Mutations in a minibinder directed at cytochrome c oxidase subunit II

The target is cytochrome c oxidase subunit II from Methylococcaceae: MKGRLLIASLLALLLETNASYAETASAADVPVISIKASRFLYQPNKIVLKKGQTVVLEIESLDRLHGFAIPELGVRAEATPGQKIRLSITPTKTGSFMFYCDIFCGSGHEEMAGAIIVES

The starting design is an 81-residue minibinder: NPNEPEPGETPEEFAQKRERAGAIATNSIRLLKEMIAAGAIDLEEAREVLAYMIEVFERYGPDFQPYVDAMRALRKRVFGQ

This is the structural model for those sequences.
Amino acid sequence: MKGRLLIASLLALLLETNASYAETASAADVPVISIKASRFLYQPNKIVLKKGQTVVLEIESLDRLHGFAIPELGVRAEATPGQKIRLSITPTKTGSFMFYCDIFCGSGHEEMAGAIIVES
Amino acid sequence: NPNEPEPGETPEEFAQKRERAGAIATNSIRLLKEMIAAGAIDLEEAREVLAYMIEVFERYGPDFQPYVDAMRALRKRVFGQ
Repeated sequence: MKGRLLIASLLALLLETNASYAETASAADVPVISIKASRFLYQPNKIVLKKGQTVVLEIESLDRLHGFAIPELGVRAEATPGQKIRLSITPTKTGSFMFYCDIFCGSGHEEMAGAIIVES
Repeated sequence: NPNEPEPGETPEEFAQKRERAGAIATNSIRLLKEMIAAGAIDLEEAREVLAYMIEVFERYGPDFQPYVDAMRALRKRVFGQ
């Protein structure tokens, strides 16, 4: 029943017009950064954040299950096709922090990585 | 050679690279077992992926042997090889 949860979410969204009709509530001023994973890359593969800035990383696979790990920030997720995974992060130190696919996905696997650049 | 640092690679960079390789091996064995058990992967594809994983991780030396042993045990259990 792939559409069951999606249908319920759409109906709830349509019914949420009570407070300000036609106005979309900005649920957060938190930026959402969409990341697409496929063999053998992330798009984007470079993300620039400010220290203390909370963002939501929204990860989606375009082909198969991929890992998404940022060891230095203690973050890990698995992205499956057809499912968006959302991770809220607030970096607490500046630097360059690698993210990579920690699930073997073939001969180009070692190149499936990117960087979170955290500026002050 | 995954057992040796590349020219210009710091000891920290080399250690991190090997730590990432261990995580890849761990997660990949788990995922392959799950996909086989669920019927979510063609078995011939699973066999080829597993053979390639063994070929790759055999080059990582003695501290990776437990991963290679687990891969070979899976191969024998599922494919009799």

All structures and effects on binding described here are computational predictions, not measurements.

The first variant carries I24A, N27M, Y52H and F57Y. On the binder's first helix, I24 rests against target Y100, D102, F104 and H109, and N27 hydrogen bonds to the side chain and backbone of target D102. On its second helix, Y52 covers target F104, G106 and S107, and F57 also meets F104. These mutations presumably make the binder inferior to the starting design, which remains the incumbent, the best design so far. No reliable pose emerges; reduced nonpolar contact and lost hydrogen bonds are both plausible causes.

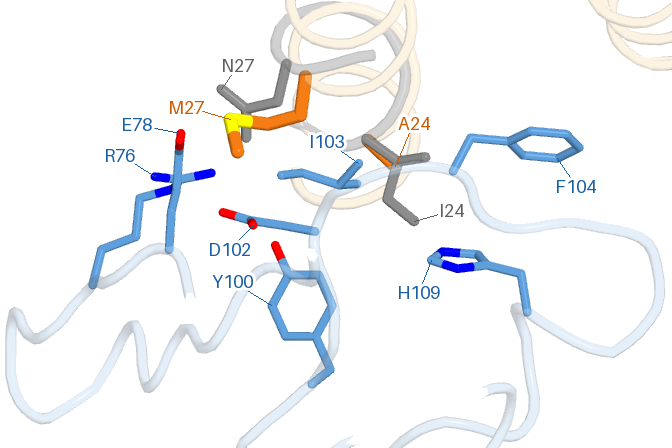
I24A and N27M, overlaid on the earlier pose near target Y100, D102 and F104, with old side chains gray, new ones orange and target residues blue. Only one of the repeated predictions is pictured each time, with dashes for its possible hydrogen bonds; the discussion ignores those that don't recur across predictions.

The next variant combines F14R, at a position without steady target contact, with Y52V, which replaces the ring lying against target F104, G106 and S107. Compared with the incumbent, it shows a predicted gain in affinity, and both mutations are carried forward. V52 contacts only target F104, and R14 finds no lasting partner. A compact nonpolar side chain seems sufficient beside this loop, although either mutation could account for the gain.

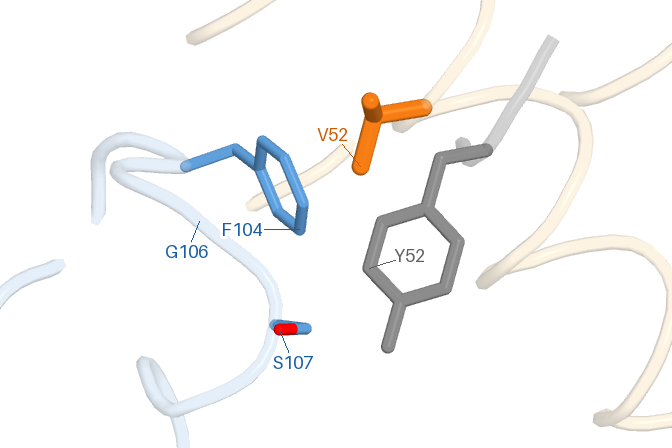
Y52V beside target F104, G106 and S107.

R20I and N27Q replace the arginine lying on target strand residues M98 and Y100 and the asparagine bonded to target D102. Owing to this pair, the complex is predicted to weaken greatly, and its arrangement becomes uncertain. Glutamine keeps the amide but may hold it too far out, while isoleucine may lack the reach of arginine.

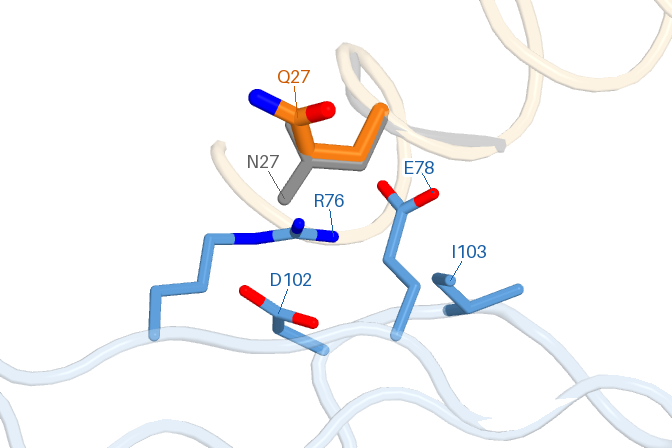
N27Q, overlaid on the earlier pose near target D102 and I103.

Another variant carries R20M, I24T, E45R and F57V. In the incumbent, R20 lies on target M98 and Y100, I24 sits among target Y100, D102, F104 and H109, E45 forms a salt bridge from the second helix to target R64, and F57 meets target F104. The variant is modelled as a far worse binder, with no dependable pose. Threonine brings a hydroxyl into a largely aromatic site, and R45 could repel target R64, but the individual effects cannot be separated.

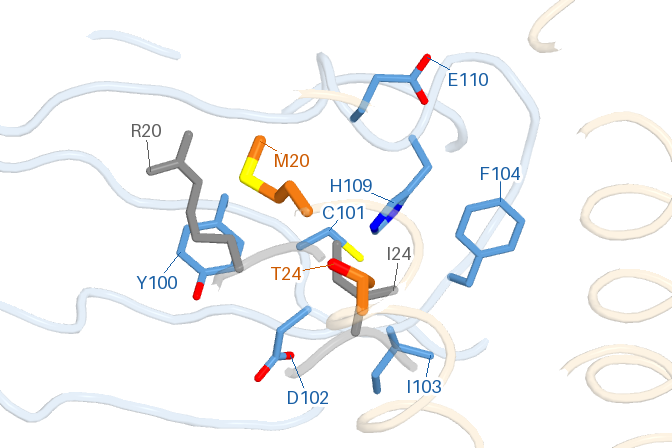
I24T and R20M with target Y100, D102, F104 and H109.

A23Y and R30H both fall on the first helix. A23 grazes target Y100 and D102, while R30 pairs with target E78 close to the like charge of target R76. The computed verdict is a severely impaired binder. Its placement is unresolved, but tyrosine may crowd the target, and the shorter, mostly neutral histidine is unlikely to preserve the salt bridge.

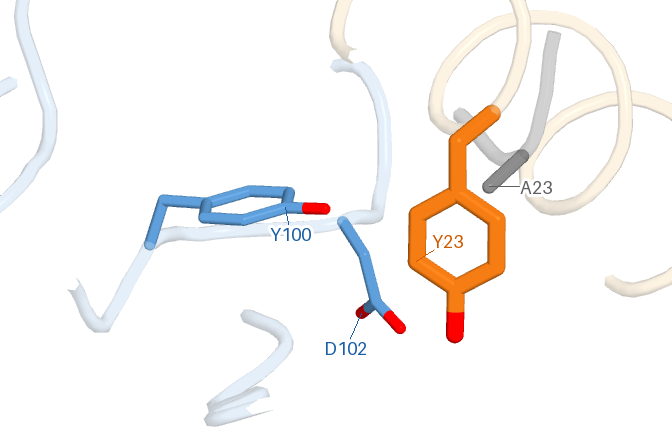
A23Y next to target Y100 and D102.

M35E alone changes a first-helix methionine that has no persistent contact with the target. The predicted binding outlook is positive, and this variant becomes the incumbent. E35 brushes target R64, while the salt bridge from binder E45 to that arginine disappears. An acid may suit this positively charged neighbourhood, though so light a contact does not fully explain the gain.

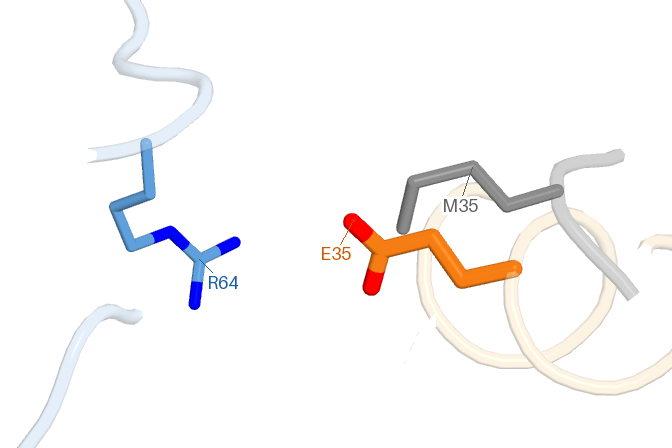
M35E near target R64.

R20H and E45V replace the arginine on target M98 and Y100 and a glutamate that now only skims target R39. In terms of binding, they presumably leave the design far inferior to the incumbent. No trustworthy pose results. Histidine may be too short to span the two strand residues, although removing the acid could also matter.

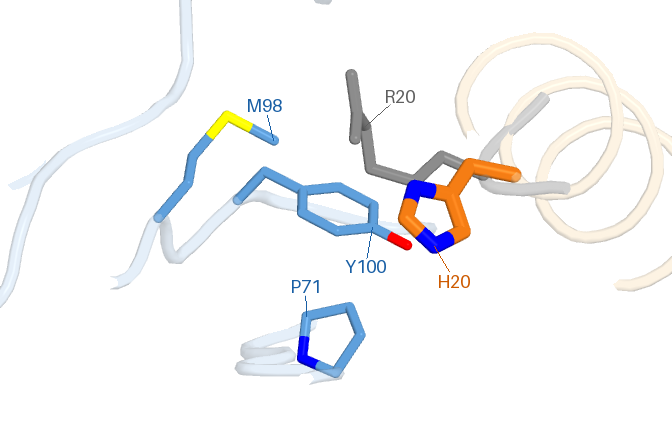
R20H with target P71, M98 and Y100.

The following variant introduces E13Q, V49N, D63E and K76R into the binder. Only V49, on the second helix, has even a slight contact, with target F104; E13 lies on the first helix, and D63 and K76 on the third. Relative to the incumbent, the variant shows a computed gain in affinity, and all four mutations are kept. N49 lightly touches target R64 and F104, and the others still make no steady contact. An amide may suit a site between a charge and a ring, but the contacts offer no clear explanation.

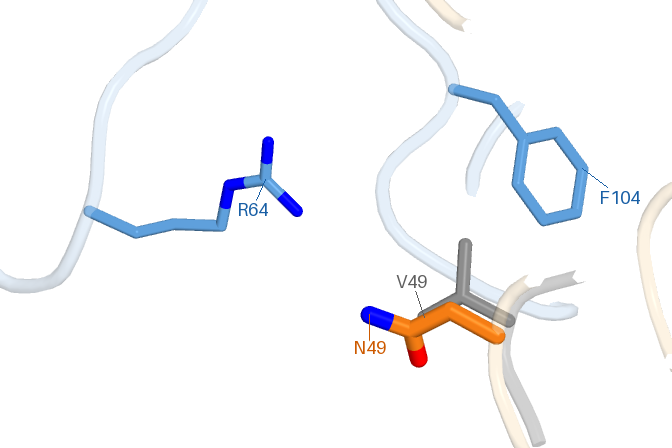
V49N beside target R64 and F104.

R20E, L31Y, E35A and E45K are tried together. Beforehand, R20 contacts target M98 and Y100, L31 on the first helix nestles against target L65 and I103, E35 has no regular partner, and E45 pairs with target R39. With these mutations, the modelled complex weakens sharply. Y31 keeps both of the leucine's neighbours and A35 remains free, but E20 reaches only target Y100 and K45 loses the salt bridge. The two charge reversals are therefore the likelier causes.

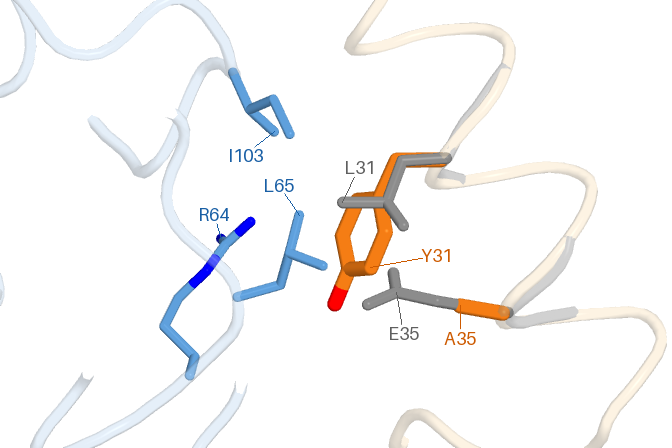
L31Y and E35A with target R64, L65 and I103.

N27Y on its own puts an aromatic ring in place of the amide bonded to the side chain and backbone of target D102. The variant is predicted to bind far worse than the incumbent. Y27 instead leans on target R76 and I103 and hydrogen bonds to target E78, while binder R30 loses both its salt bridge to E78 and its proximity to target R76. Binder V52, F57 and Y60 gain contacts with target G106, F104 and E110, respectively. These additions apparently cannot replace the original polar interactions.

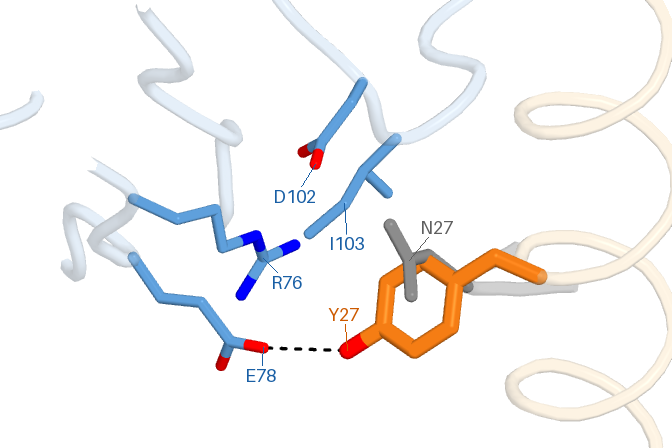
N27Y among target R76, E78, D102 and I103.

The next combination is R20E, A23L, L31F and E35G. R20 rests on target M98 and Y100, A23 grazes target Y100 and D102, L31 meets target L65 and I103, and E35 is unengaged. The predicted verdict is a greatly impaired binder. L23 and F31 keep the same neighbours and G35 adds none, but E20 loses target M98 and binder N27 loses its bond to the backbone of target D102. These losses may outweigh a restored salt bridge between binder E45 and target R64.

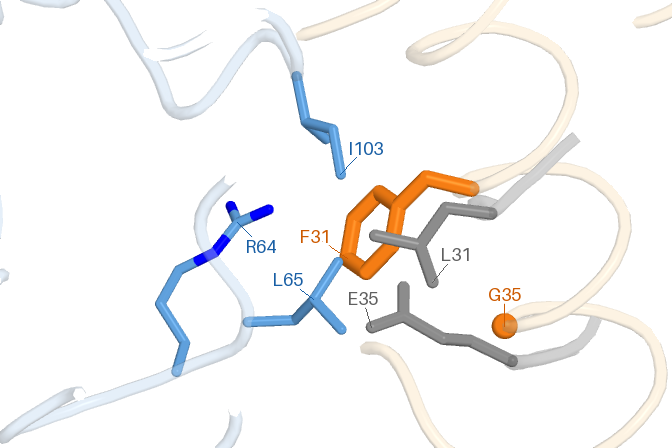
L31F and E35G near target R64, L65 and I103.

In the variant carrying E19Q, E35M, N49A and V52A, neither replaced glutamate has a steady contact, whereas N49 brushes target R64 and F104, and V52 sits against F104. The binding outlook is likely negative in the prediction. Both alanines still reach target F104, A49 only faintly, and Q19 and M35 have no firm partners. Thinner coverage of the ring may contribute, as may undoing the previously favourable M35E.

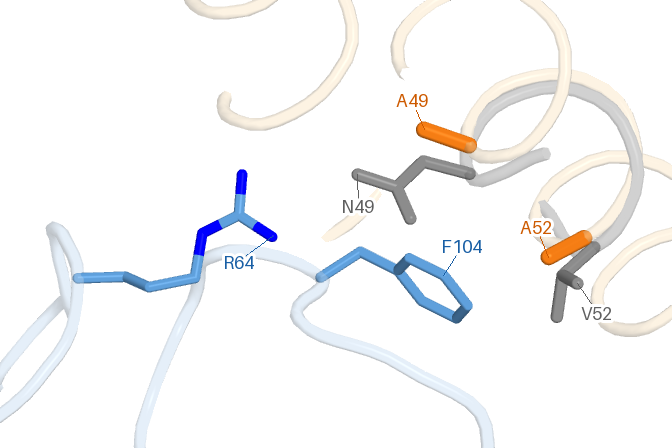
V52A and N49A with target R64 and F104.

E12R, A23V and F57L come next. A23 lies at the edge of contact with target Y100 and D102, while neither E12 nor, in this incumbent, F57 steadily touches the target. The mutations presumably make the binder superior, and it becomes the new incumbent. V23 packs against target D102, while R12 and L57 remain unengaged. Binder N49 settles onto target F104, and binder E45 lies against target R64 and forms a salt bridge with it; binder V56 leaves F104, and binder Y60 loses a hydrogen bond to target E110. Valine plausibly fills a small gap, though its effect is not isolated.

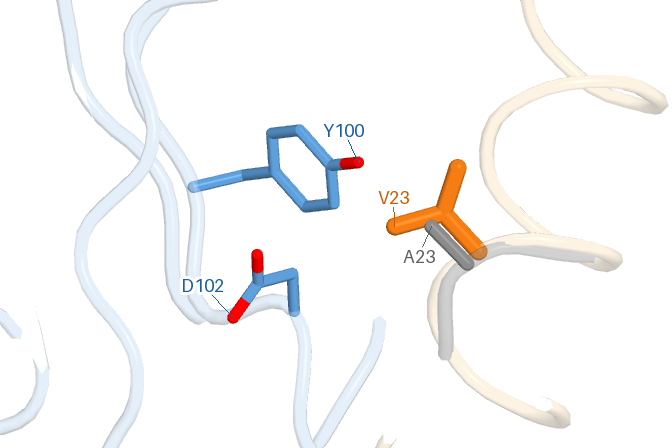
A23V beside target Y100 and D102.

M53W enlarges a second-helix residue that lies against target F104. Compared with the incumbent, the binder shows a predicted loss of affinity. W53 still meets the same ring, so the contacts alone do not explain the result. Flexible methionine may fit around it more easily than a rigid indole does.

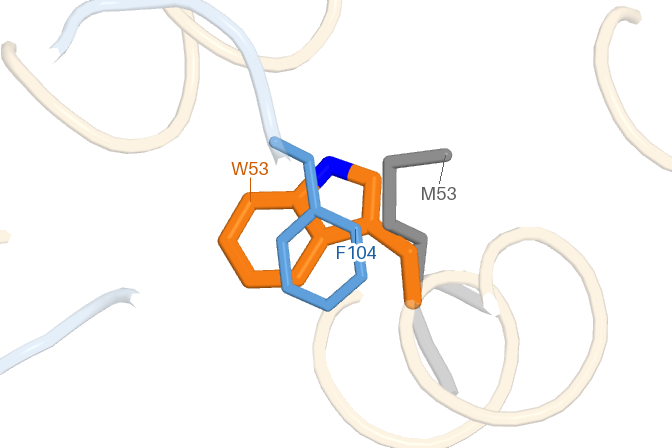
M53W against target F104.

R20E, I24V, S28V and R30D run along the first helix. R20 covers target M98 and Y100, I24 contacts target Y100, D102, F104 and H109, S28 hydrogen bonds to the backbone of target F104, and R30 pairs with target E78 near target R76. Under these changes, the complex is expected to weaken drastically, and no convincing pose is found. V28 has no hydroxyl to make the hydrogen bond and D30 could repel target E78, although any of the four mutations may contribute.

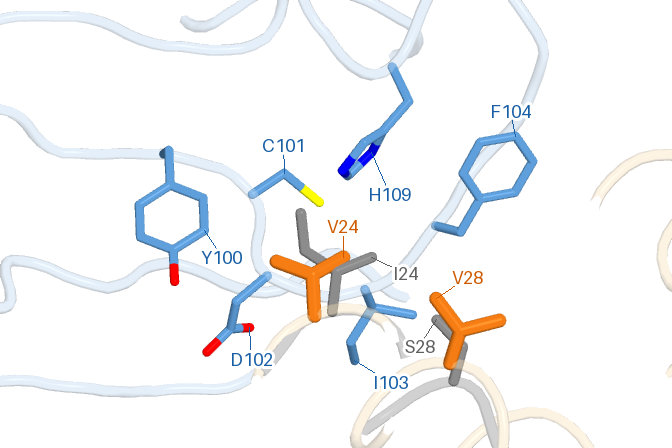
I24V and S28V, overlaid on the earlier pose near target Y100, D102, F104 and H109.

V23A and N49V restore two starting residues and are joined by E55K and Y67R. In the incumbent, V23 contacts target D102 and N49 contacts target F104, while E55 and Y67 lack steady partners. The variant is computed to be a worse binder. A23 only grazes target D102, V49 keeps target F104, and K55 and R67 stay unengaged. The pose also shifts: binder R12 gains a salt bridge to target E72 and a hydrogen bond to the backbone of target S96, and binder R20 bonds to the backbone of target C101. Meanwhile R20 leaves target M98 and binder I24 leaves target Y100 and H109, suggesting that the new polar contacts do not repay the lost packing.

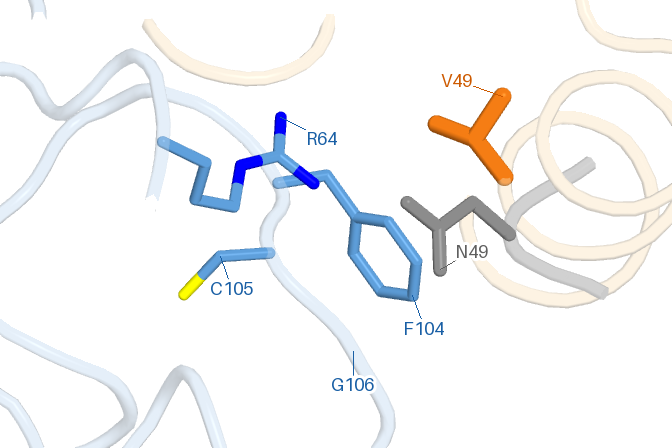
N49V with target R64, F104, C105 and G106.

V23M, R30K and E45M replace the valine on target D102, the arginine paired with target E78 near target R76, and the glutamate bridging target R39 and R64. The modelled verdict is a strongly impaired binder, with no well-defined pose. M45 cannot form salt bridges, M23 may be too long, and K30 keeps the charge but not the geometry of arginine; which matters most is unknown.

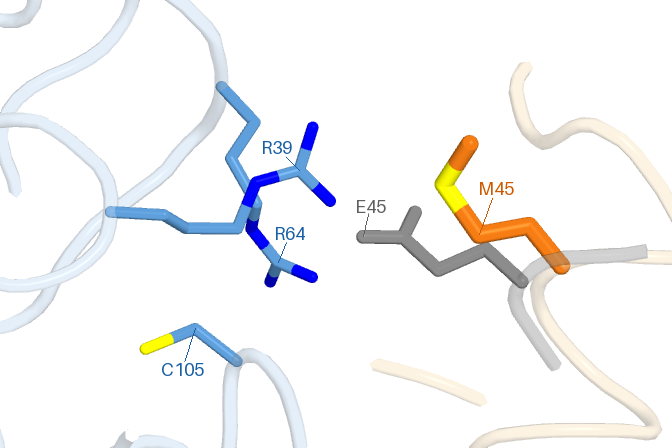
E45M, overlaid on the earlier pose near target R39, R64 and C105.

The best design overall is thus the incumbent established by E12R, A23V and F57L, which also inherits E13Q, F14R, M35E, V49N, Y52V, D63E and K76R. It is predicted to bind far better than the starting design, and its interface is modelled with confidence. Its sequence is: NPNEPEPGETPRQRAQKRERAGVIATNSIRLLKEEIAAGAIDLEEARENLAVMIEVLERYGPEFQPYVDAMRALRRRVFGQ

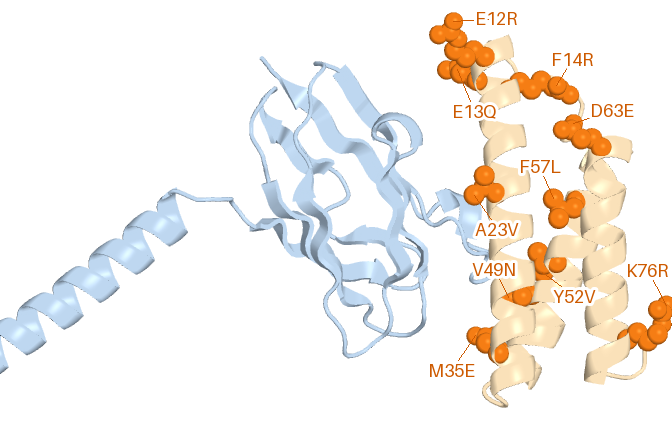
The whole final complex, with the target pale blue, the binder pale orange and the side chains that differ from the start as orange spheres.

Against this target, the predictions favour a binder whose first helix follows the loop around target D102 and F104 and the adjoining strands. The clearest preference is for a short amide at binder position 27, bonded to the side chain and backbone of target D102; tyrosine here is enough to cause a large predicted loss. Around it, the favoured design keeps a long arginine at 20 over target M98 and Y100, isoleucine at 24 among the target's rings, a small hydroxyl at 28 for the backbone of target F104, arginine at 30 for target E78, and leucine at 31 against target L65 and I103. Every variant altering these five fares worse, although none is changed alone. Position 23 accommodates valine, whereas larger residues appear only in much poorer variants.

On the second helix, the predictions favour moderately sized side chains around target F104, namely N49, V52 and M53, and they favour acids at binder positions 35 and 45, toward the basic patch of target R39 and R64. They argue against bulky rings at 27 and 53, against combinations that remove or reverse the charges at 20, 30 and 45, and against trading the central hydrogen bonds and packing for extra contacts elsewhere.